The target is a protein from Pseudomonadota that contains the C-terminal domain of the DNA mimic DMP19.

Target sequence: MKGAGWTLDALSDEDQQLVALWRMEADINNGGFMQFQCNWGDPTCQLALRALQAMGAMQTHAILAGMRGLLDRLEDDPAIEELADLYDALSEDEQQALEAFEDAYFERPEDLARLGLLHFGAERL

Starting binder, a helical miniprotein of 63 residues: MTLEEKIERVERILDVIIEGVKELVERNEKKGFKFPEGYLDNIISYLLNSKLFRILYAMVYFD

Modelled complex:
């Protein structure tokens, strides 16, 4: 992390939500939920959950929350530094659930670009 | 918000995104991964074509 001027904490909560949404989309599309969580950690995931709720993207919110719930057993495990570490720490049943959540995410139940534009692009009241 | 203030807000958001990617690149390079020359330029191009950029554009130019 860089100094205070370049961290998420330097932004308003709404602007932090925008960064978290970008991270979510970029990493999930490239390497799935585990890449997203491994690269950015739980603070970004929680911001993305708040953003999805604020936008009204409740199906996507439920999918991300379901994925996050699979990680409850692994909270704060310092041994998890790489994508392979995180995935291998899940049981076979948890890996299958994760893949189902990823499948649901990629079905695009909501138009996140449209919802984001309406919520963040308008007056932002 | 003035146009200048809206632009400054967008610049801060983009700076955080770019700095985060730089930190991610540094972390992976410590693990032995190499990124191609111009990778950060590719991230800027990706941002310009991303759904997030459309939201940021609206923050500056729509009332």
């Amino acid at each position: 992390m860089k100094g205070a001027g370049w961290t998420l904490d330097a932004l308003s909560d709404e602007d932090q939500q925008l960064v978290a949404l970008w991270r979510m989309e970029a990493d999930i599309n490239n390497g799935g939920f585990m890449q997203f969580q491994c690269n950015w950690g739980d603070p970004t995931c929680q911001l993305a959950l708040r953003a999805l709720q604020a936008m009204g993207a409740m199906q996507t919110h439920a999918i991300l929350a379901g994925m996050r719930g699979l990680l409850d057993r692994l909270e704060d495990d310092p041994a998890i530094e790489e994508l392979a570490d995180l995935y291998d720490a899940l049981s076979e049943d948890e890996q299958q659930a994760l893949e189902a959540f990823e499948d649901a995410y990629f079905e695009r139940p909501e138009d996140l670009a449209r919802l984001g534009l309406l919520h963040f692009g308008a007056e932002r009241l | 918000m003035t146009l200048e203030e809206k632009i400054e807000r967008v610049e801060r958001i983009l700076d955080v995104i770019i700095e985060g990617v730089k930190e991610l690149v540094e972390r992976n390079e410590k693990k032995g991964f190499k990124f191609p020359e111009g990778y950060l330029d590719n991230i800027i191009s990706y941002l310009l074509n991303s759904k997030l950029f459309r939201i940021l554009y609206a923050m500056v130019y729509f009332d």

The site is mostly helical. It includes the target's acidic Glu14 and Asp15, a nonpolar stretch around Leu18, Val19 and Trp22, the neighbours Asn39 and Trp40, a helix bearing Leu112 to Gly121, and Trp6 in a loop. All structures and outcomes here are computed predictions, untested by experiment. Every substitution is in the binder, and each mutant is compared with the working design, the best so far, which changes only when a mutant improves on it.

Problem: The binder's Ile13 (helix 1) touches target Asp15, while its Lys6 has no steady partner. In helix 3, Lys51 meets target Ala113, and Leu52 meets target Leu18 and Trp22. Does p.Lys6Ile + p.Ile13Val + p.Lys51Arg + p.Leu52Val bind less or more avidly than the starting binder?

Solution: Less avidly, by prediction. Arg51 gains a salt bridge to target Glu25 and a hydrogen bond to target Tyr105, but approaches the target's Arg108. Val52 trades target Leu18 for Leu21. Charge repulsion or the smaller valines may outweigh the new bonds.

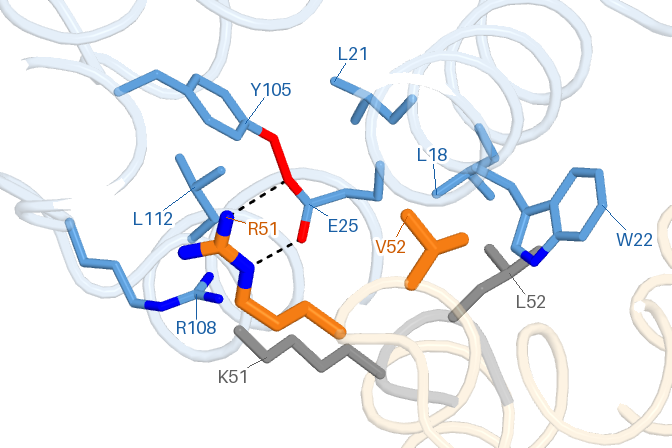
Binder p.Lys51Arg + p.Leu52Val near target Leu18, Trp22, Glu25 and Arg108, with old side chains gray, new ones orange and target residues blue. These views use one predicted model apiece and draw its polar contacts as dashes; the discussion ignores those that don't recur across predictions.

Problem: Binder Leu24 (helix 1) rests against target Asn39 and Trp40, and binder Tyr46 (helix 2) against target Trp22 and Ala26. Judge p.Leu24Phe + p.Tyr46Ile: does binding drop?

Solution: Yes, predicted binding drops sharply, and the binder cannot be placed reliably. A rigid ring may crowd position 24, or isoleucine may cover less surface than tyrosine.

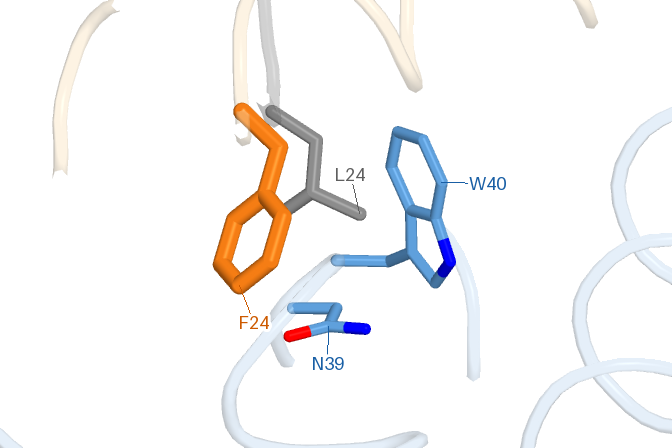
Binder p.Leu24Phe beside target Asn39 and Trp40.

Problem: In binder helix 1, Glu23 grazes target Met1, and Arg27 hydrogen-bonds to the backbone of target Asn39. Is p.Glu23Arg + p.Arg27Lys likely to gain or lose affinity?

Solution: It is predicted to lose affinity. Arg23 reaches target Trp6, but Lys27 finds no lasting partner. The lost backbone bond may contribute, as may the added positive charge.

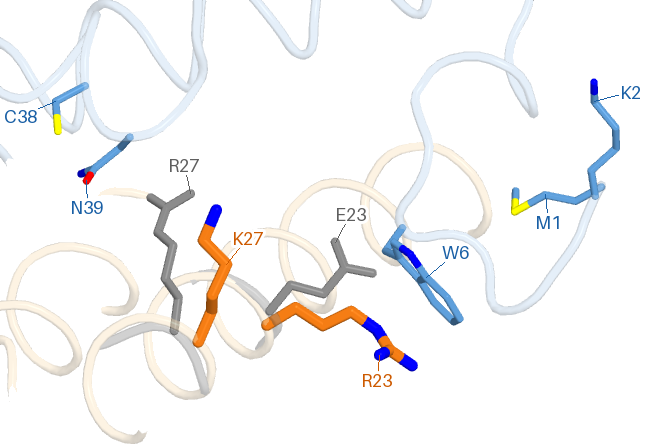
Binder p.Glu23Arg + p.Arg27Lys with target Met1, Trp6 and Asn39.

Problem: Binder Gly20 (helix 1) lies at the edge of contact with target Arg23 and Trp40, as binder Glu23 does with target Met1. Does p.Gly20Asn + p.Glu23Lys strengthen, weaken or preserve binding?

Solution: It weakens binding greatly, by the computed estimate, and no trustworthy arrangement emerges. Glycine has no side chain, so one possibility is that asparagine finds too little room.

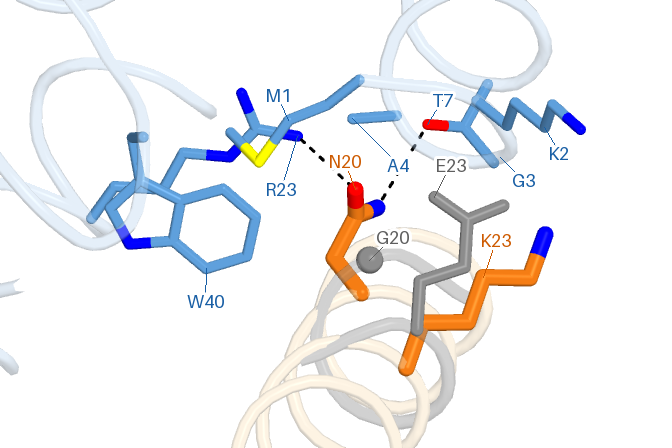
Binder p.Gly20Asn + p.Glu23Lys with target Met1, Arg23 and Trp40.

Problem: Binder Arg9 (helix 1) forms salt bridges with target Glu14 and Asp15, though it also lies near target Arg124. Is p.Arg9Ile an upgrade?

Solution: No, it is a large predicted downgrade, leaving the binder's position uncertain. Isoleucine cannot pair with the two acids, so this lone substitution suggests that the salt bridges anchor the helix.

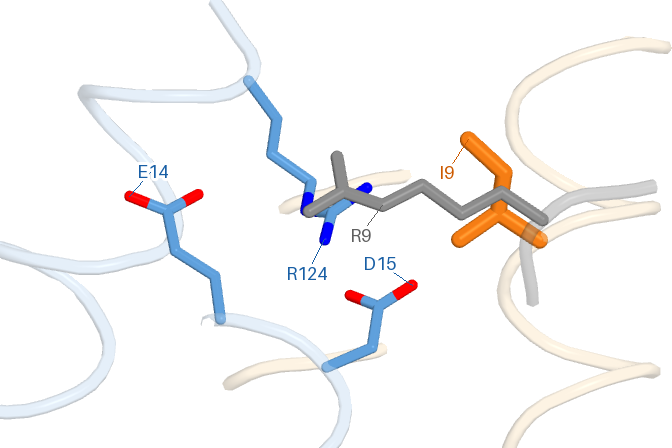
Binder p.Arg9Ile with target Glu14, Asp15 and Arg124.

Problem: Binder Leu24 sits against target Asn39 and Trp40. What happens to binding with p.Leu24Met?

Solution: Predicted binding increases, and this mutant becomes the working design. Met24 keeps both partners, and binder Val21 now also reaches target Trp40. Flexible, unbranched methionine probably fits this surface better than leucine or the phenylalanine tried earlier.

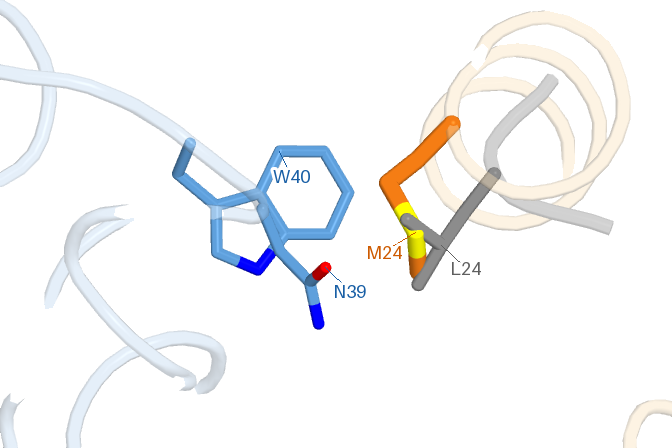
Binder p.Leu24Met beside target Asn39 and Trp40.

Problem: Binder Glu11 (helix 1) brushes target Met1, and binder Ile55 (helix 3) lies on target Gly116 and Leu117. Does p.Glu11Gln + p.Ile55His bind less or more avidly than the working design?

Solution: Less avidly, as modelled. Gln11 makes no stable contact. His55 adds target Leu18, while binder Leu52 loses it. A polar ring may suit this greasy patch less well than isoleucine.

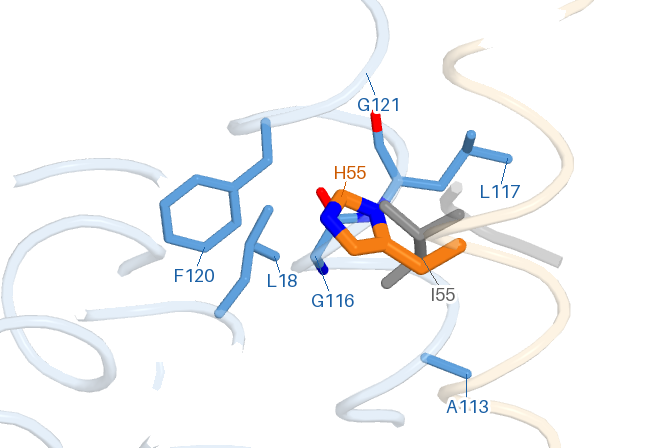
Binder p.Ile55His with target Leu18, Gly116 and Leu117.

Problem: Binder Asn28 (helix 1) only skims target Asn39, and the binder's terminal Asp63 skims target Leu125. Judge p.Asn28Lys + p.Asp63Asn: does binding drop?

Solution: No, predicted binding climbs, and both substitutions are kept. Lys28 hydrogen-bonds to target Asn39 and the backbone of target Cys38, while Asn63 stays peripheral. Binder Tyr39 gains bonds to target Asp27 and Asn39, although binder Arg27 loses its backbone bond. Lysine's reach may help, as may removing a negative charge near an acidic target.

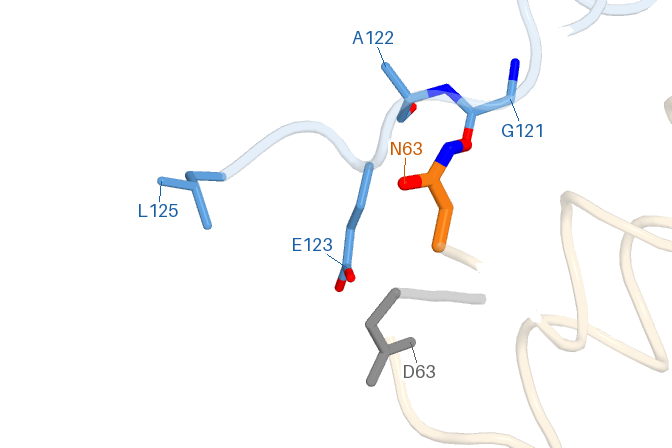
Binder p.Asp63Asn with target Gly121, Glu123 and Leu125.

Problem: Binder Val21 (helix 1) touches target Trp22 and Trp40, and binder Ile44 (helix 2) has no steady partner. Binder Tyr46 now lies on target Glu25 and Ala26 and bonds to target Asn29; binder Lys51 meets target Ala113. Is p.Val21Gln + p.Ile44Leu + p.Tyr46Gln + p.Lys51Ile likely to gain or lose affinity?

Solution: It is predicted to gain affinity, and all four join the working design. Gln21 keeps valine's partners, Leu44 reaches target Trp22, and Gln46 makes only glancing contact. Ile51 nestles against target Glu25, Leu112 and Ala113, its backbone hydrogen-bonding to that glutamate. Added nonpolar packing is a plausible reason, though no substitution can be credited alone.

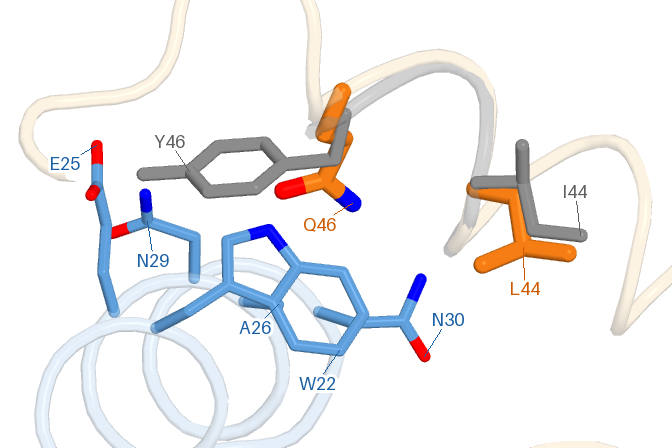
Binder p.Ile44Leu + p.Tyr46Gln with target Trp22, Ala26 and Asn29.

Problem: Binder Leu44 touches target Trp22, and binder Ile51 touches target Glu25, Leu112 and Ala113. What is your best estimate: does p.Leu44Arg + p.Ile51Lys strengthen, weaken or preserve binding?

Solution: It weakens predicted binding greatly. Arg44 holds no contact, Lys51 keeps only target Ala113, and binder Ile55 loses target Leu18 and Phe120. Replacing two nonpolar side chains with charged ones seems to loosen the packing.

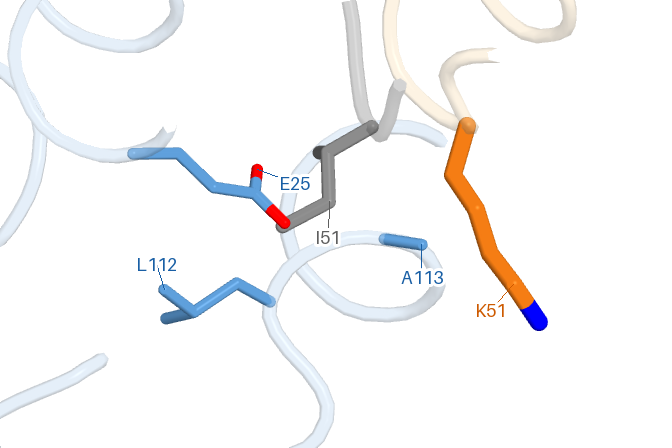
Binder p.Ile51Lys with target Glu25, Leu112 and Ala113.

Problem: Binder Arg12 (helix 1) grazes target Trp6 and Leu11. In binder helix 2, Tyr39 hydrogen-bonds to target Gln35 and Asn39, while Leu44 and Leu47 touch target Trp22. Is p.Arg12Pro + p.Tyr39Leu + p.Leu44Asp + p.Leu47Ile an upgrade?

Solution: No, it is a steep predicted downgrade. Ile47 retains target Trp22, but Leu39 and Asp44 disengage, and Pro12 scarcely reaches target Leu11. Leucine lacks tyrosine's hydroxyl, aspartate is poor at nonpolar packing, and proline can disrupt a helix; any of these could contribute.

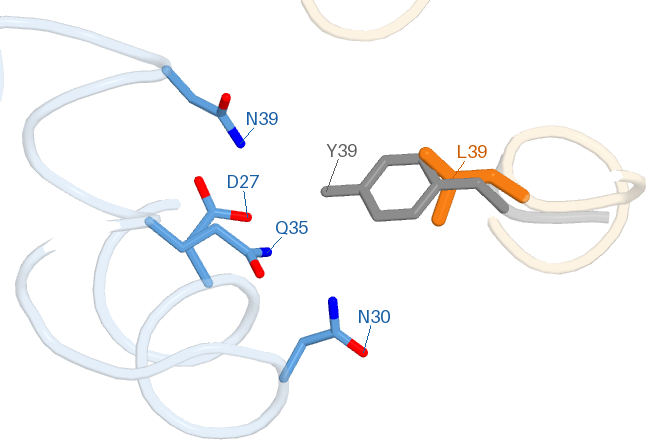
Binder p.Tyr39Leu with target Asp27, Gln35 and Asn39.

Problem: Binder Arg27 now only brushes target Asn39, and binder Met59 (helix 3) brushes target Leu18, Phe120 and Gly121. If I introduce p.Arg27Glu + p.Met59Ile, what happens to binding?

Solution: Computed binding increases, and both are carried forward. Glu27 has no steady partner and Ile59 keeps the same faint contacts, so neither directly explains the gain. Elsewhere, binder Gln21 gains a hydrogen bond to target Trp22 and binder Tyr39 one to target Asp27, but other bonds are lost.

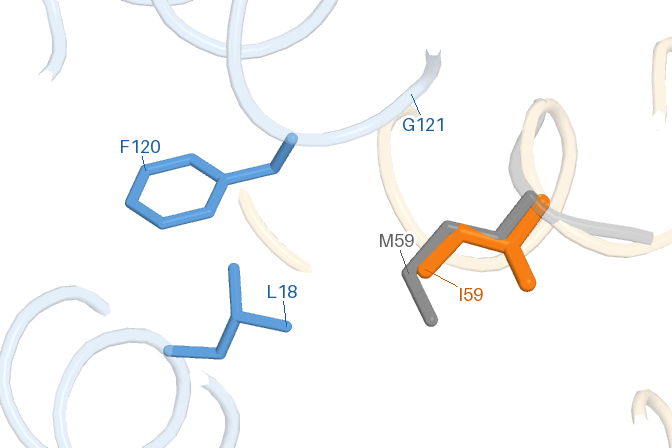
Binder p.Met59Ile with target Leu18, Phe120 and Gly121.

Problem: Binder Asp15 (helix 1) touches target Trp6, and binder Gln46 now touches target Trp22. Binder Ile51 covers target Glu25, Leu112 and Ala113, and binder Ile55 covers target Leu18, Gly116 and Phe120. Does p.Asp15Glu + p.Gln46Asp + p.Ile51Arg + p.Ile55Val bind less or more avidly?

Solution: Far less avidly, by prediction. The binder's Glu15 and Asp46 lose the tryptophans. Arg51 again pairs with target Glu25 but nears target Arg108, and Val55 shifts to target Ala113, Gly116 and Leu117. Lost aromatic contacts and repulsion probably outweigh the salt bridge.

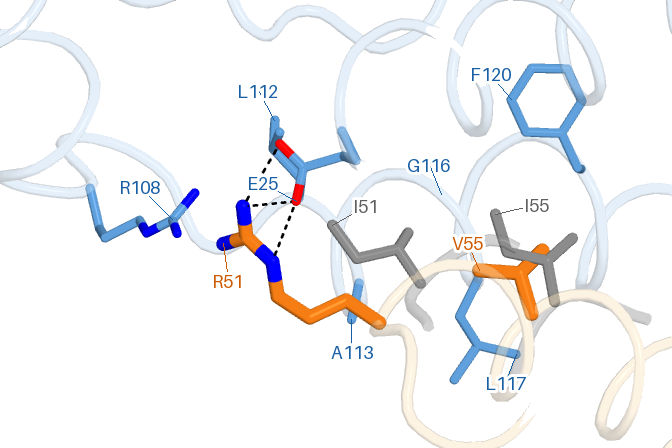
Binder p.Ile51Arg + p.Ile55Val with target Glu25, Arg108, Gly116 and Phe120.

Problem: Binder Arg9 pairs with target Glu14 and Asp15, and binder Gln21 engages target Trp22 and Trp40. Binder Leu47 also touches that Trp22, while binder Ala58 (helix 3) skims target Leu117 and Gly121. Judge p.Arg9Asn + p.Gln21Asn + p.Leu47Tyr + p.Ala58Asp: does binding drop?

Solution: Yes, modelled binding drops steeply. Tyr47 spreads over target Trp22, Arg23 and Ala26, and Asp58 meets target Leu117, but Asn9 forms no salt bridges and the shorter Asn21 loses its hydrogen bond. The result fits the earlier loss on replacing Arg9 alone, though the others may share the blame.

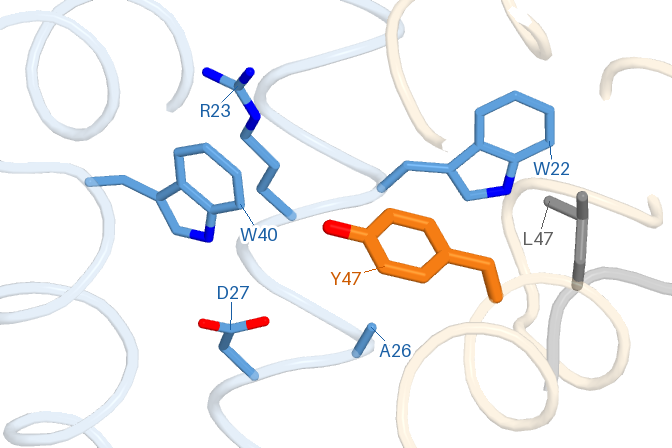
Binder p.Leu47Tyr with target Trp22, Arg23 and Ala26.

Problem: Binder Lys28 bonds to the backbone of target Cys38 and leans on target Asn39; binder Gln46 touches target Trp22. Is p.Lys28His + p.Gln46Trp likely to gain or lose affinity?

Solution: It is expected to lose much affinity. His28 bonds to the backbone of target Asn39 and touches target Trp6, while Trp46 moves to target Asn29. Binder Val16 loses target Thr7, Leu8 and Val19, suggesting that the new rings disturb how helix 1 meets the target.

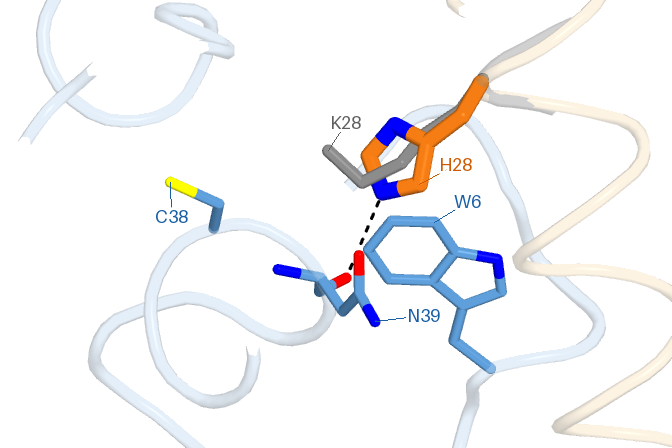
Binder p.Lys28His with target Trp6, Cys38 and Asn39.

Problem: Binder Gln46 rests on target Trp22, and binder Ile51 on target Glu25, Leu112 and Ala113. Does p.Gln46Tyr + p.Ile51Phe strengthen, weaken or preserve binding?

Solution: It weakens binding, by the computed estimate. Tyr46 adds target Ala26 and a hydrogen bond to target Glu25. Phe51 adds target Leu21 but loses the backbone bond to target Glu25. The rings touch more, yet their bulk may worsen the fit.

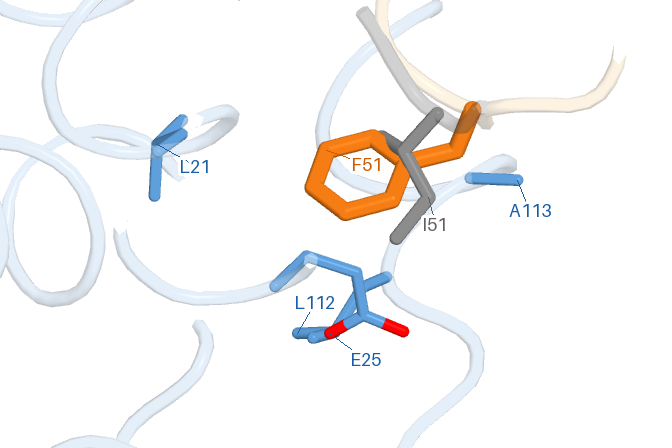
Binder p.Ile51Phe with target Leu21, Glu25, Leu112 and Ala113.

Problem: Binder Arg54 (helix 3) lies against target Ala113. Is p.Arg54Val an upgrade over the working design?

Solution: No, it is a large predicted downgrade. Val54 only grazes target Leu117. The binder's Gln46 and Ser50 come off target Trp22, and its Gln21 loses the hydrogen bond to that residue. Arginine's length or charge may help seat the binder, though its modest direct contact hardly explains so large a loss.

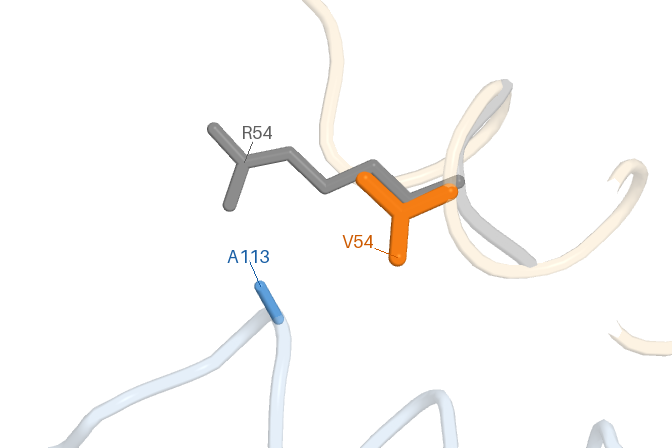
Binder p.Arg54Val beside target Ala113.

Problem: Binder Phe33, in a loop, brushes target Glu82, and binder Ile43 (helix 2) sits among target Trp22, Ala26, Asp27 and Asn30. What happens to binding with p.Phe33Arg + p.Ile43Phe?

Solution: Predicted binding decreases greatly. Arg33 hydrogen-bonds to target Asn39, but Phe43 keeps only target Trp22 and Ala26. The binder's Gln21 and Tyr39 lose their bonds to target Trp22 and Asp27, respectively. The larger ring may wedge the surfaces apart, or the loop may need its phenylalanine.

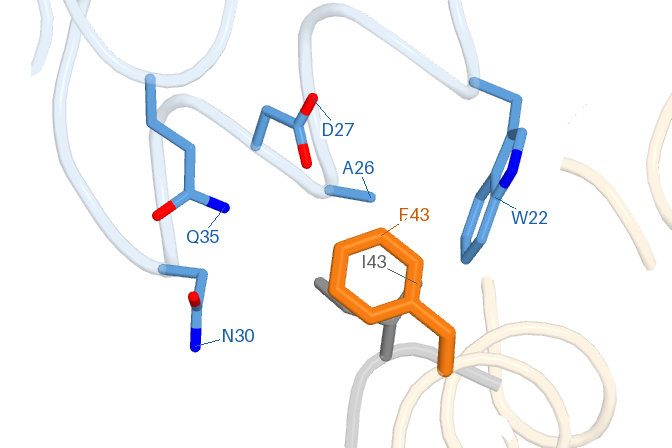
Binder p.Ile43Phe with target Trp22, Ala26, Asp27 and Asn30.

The best design overall carries p.Val21Gln + p.Leu24Met + p.Arg27Glu + p.Asn28Lys + p.Ile44Leu + p.Tyr46Gln + p.Lys51Ile + p.Met59Ile + p.Asp63Asn. It is predicted to be far better than the start, with a confidently modelled interface.

Final sequence: MTLEEKIERVERILDVIIEGQKEMVEEKEKKGFKFPEGYLDNILSQLLNSILFRILYAIVYFN

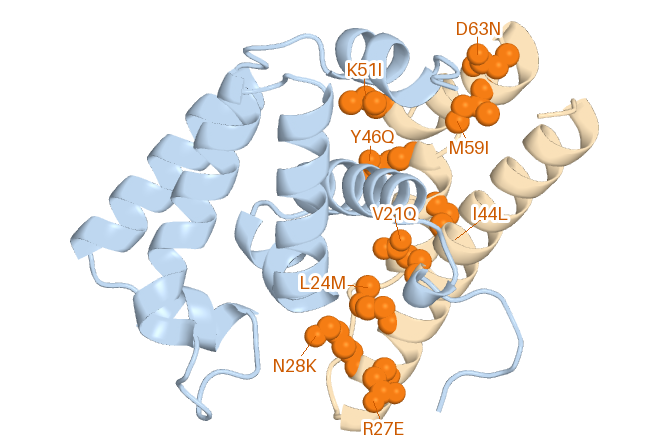
The whole final complex, with the target pale blue, the binder pale orange and side chains that differ from the start as orange spheres.

Against this target, the predictions favor a binder that surrounds target Trp22 with moderately sized side chains and adds polar anchors on either side. The clearest evidence comes from single substitutions in the binder: arginine at position 9, facing target Glu14 and Asp15; methionine at 24, against target Asn39 and Trp40; and arginine at 54, over target Ala113.

Contacts and combined substitutions support the rest less directly. They favor aliphatic packing from the binder's Val16, Ile17, Ile43, Leu47, Ile51, Leu52 and Ile55, hydrogen bonds from its Gln21, Lys28 and Tyr39, and glutamine at 46. Mutants fare worse when they include aromatic rings at binder positions 24, 28, 43, 51 or 55, charge at 44 or 51, asparagine in place of Gly20, or proline in helix 1. Above all, the predictions argue against giving up either Arg9 or Arg54, and against assuming that a new salt bridge or a larger side chain makes up for a disturbed fit.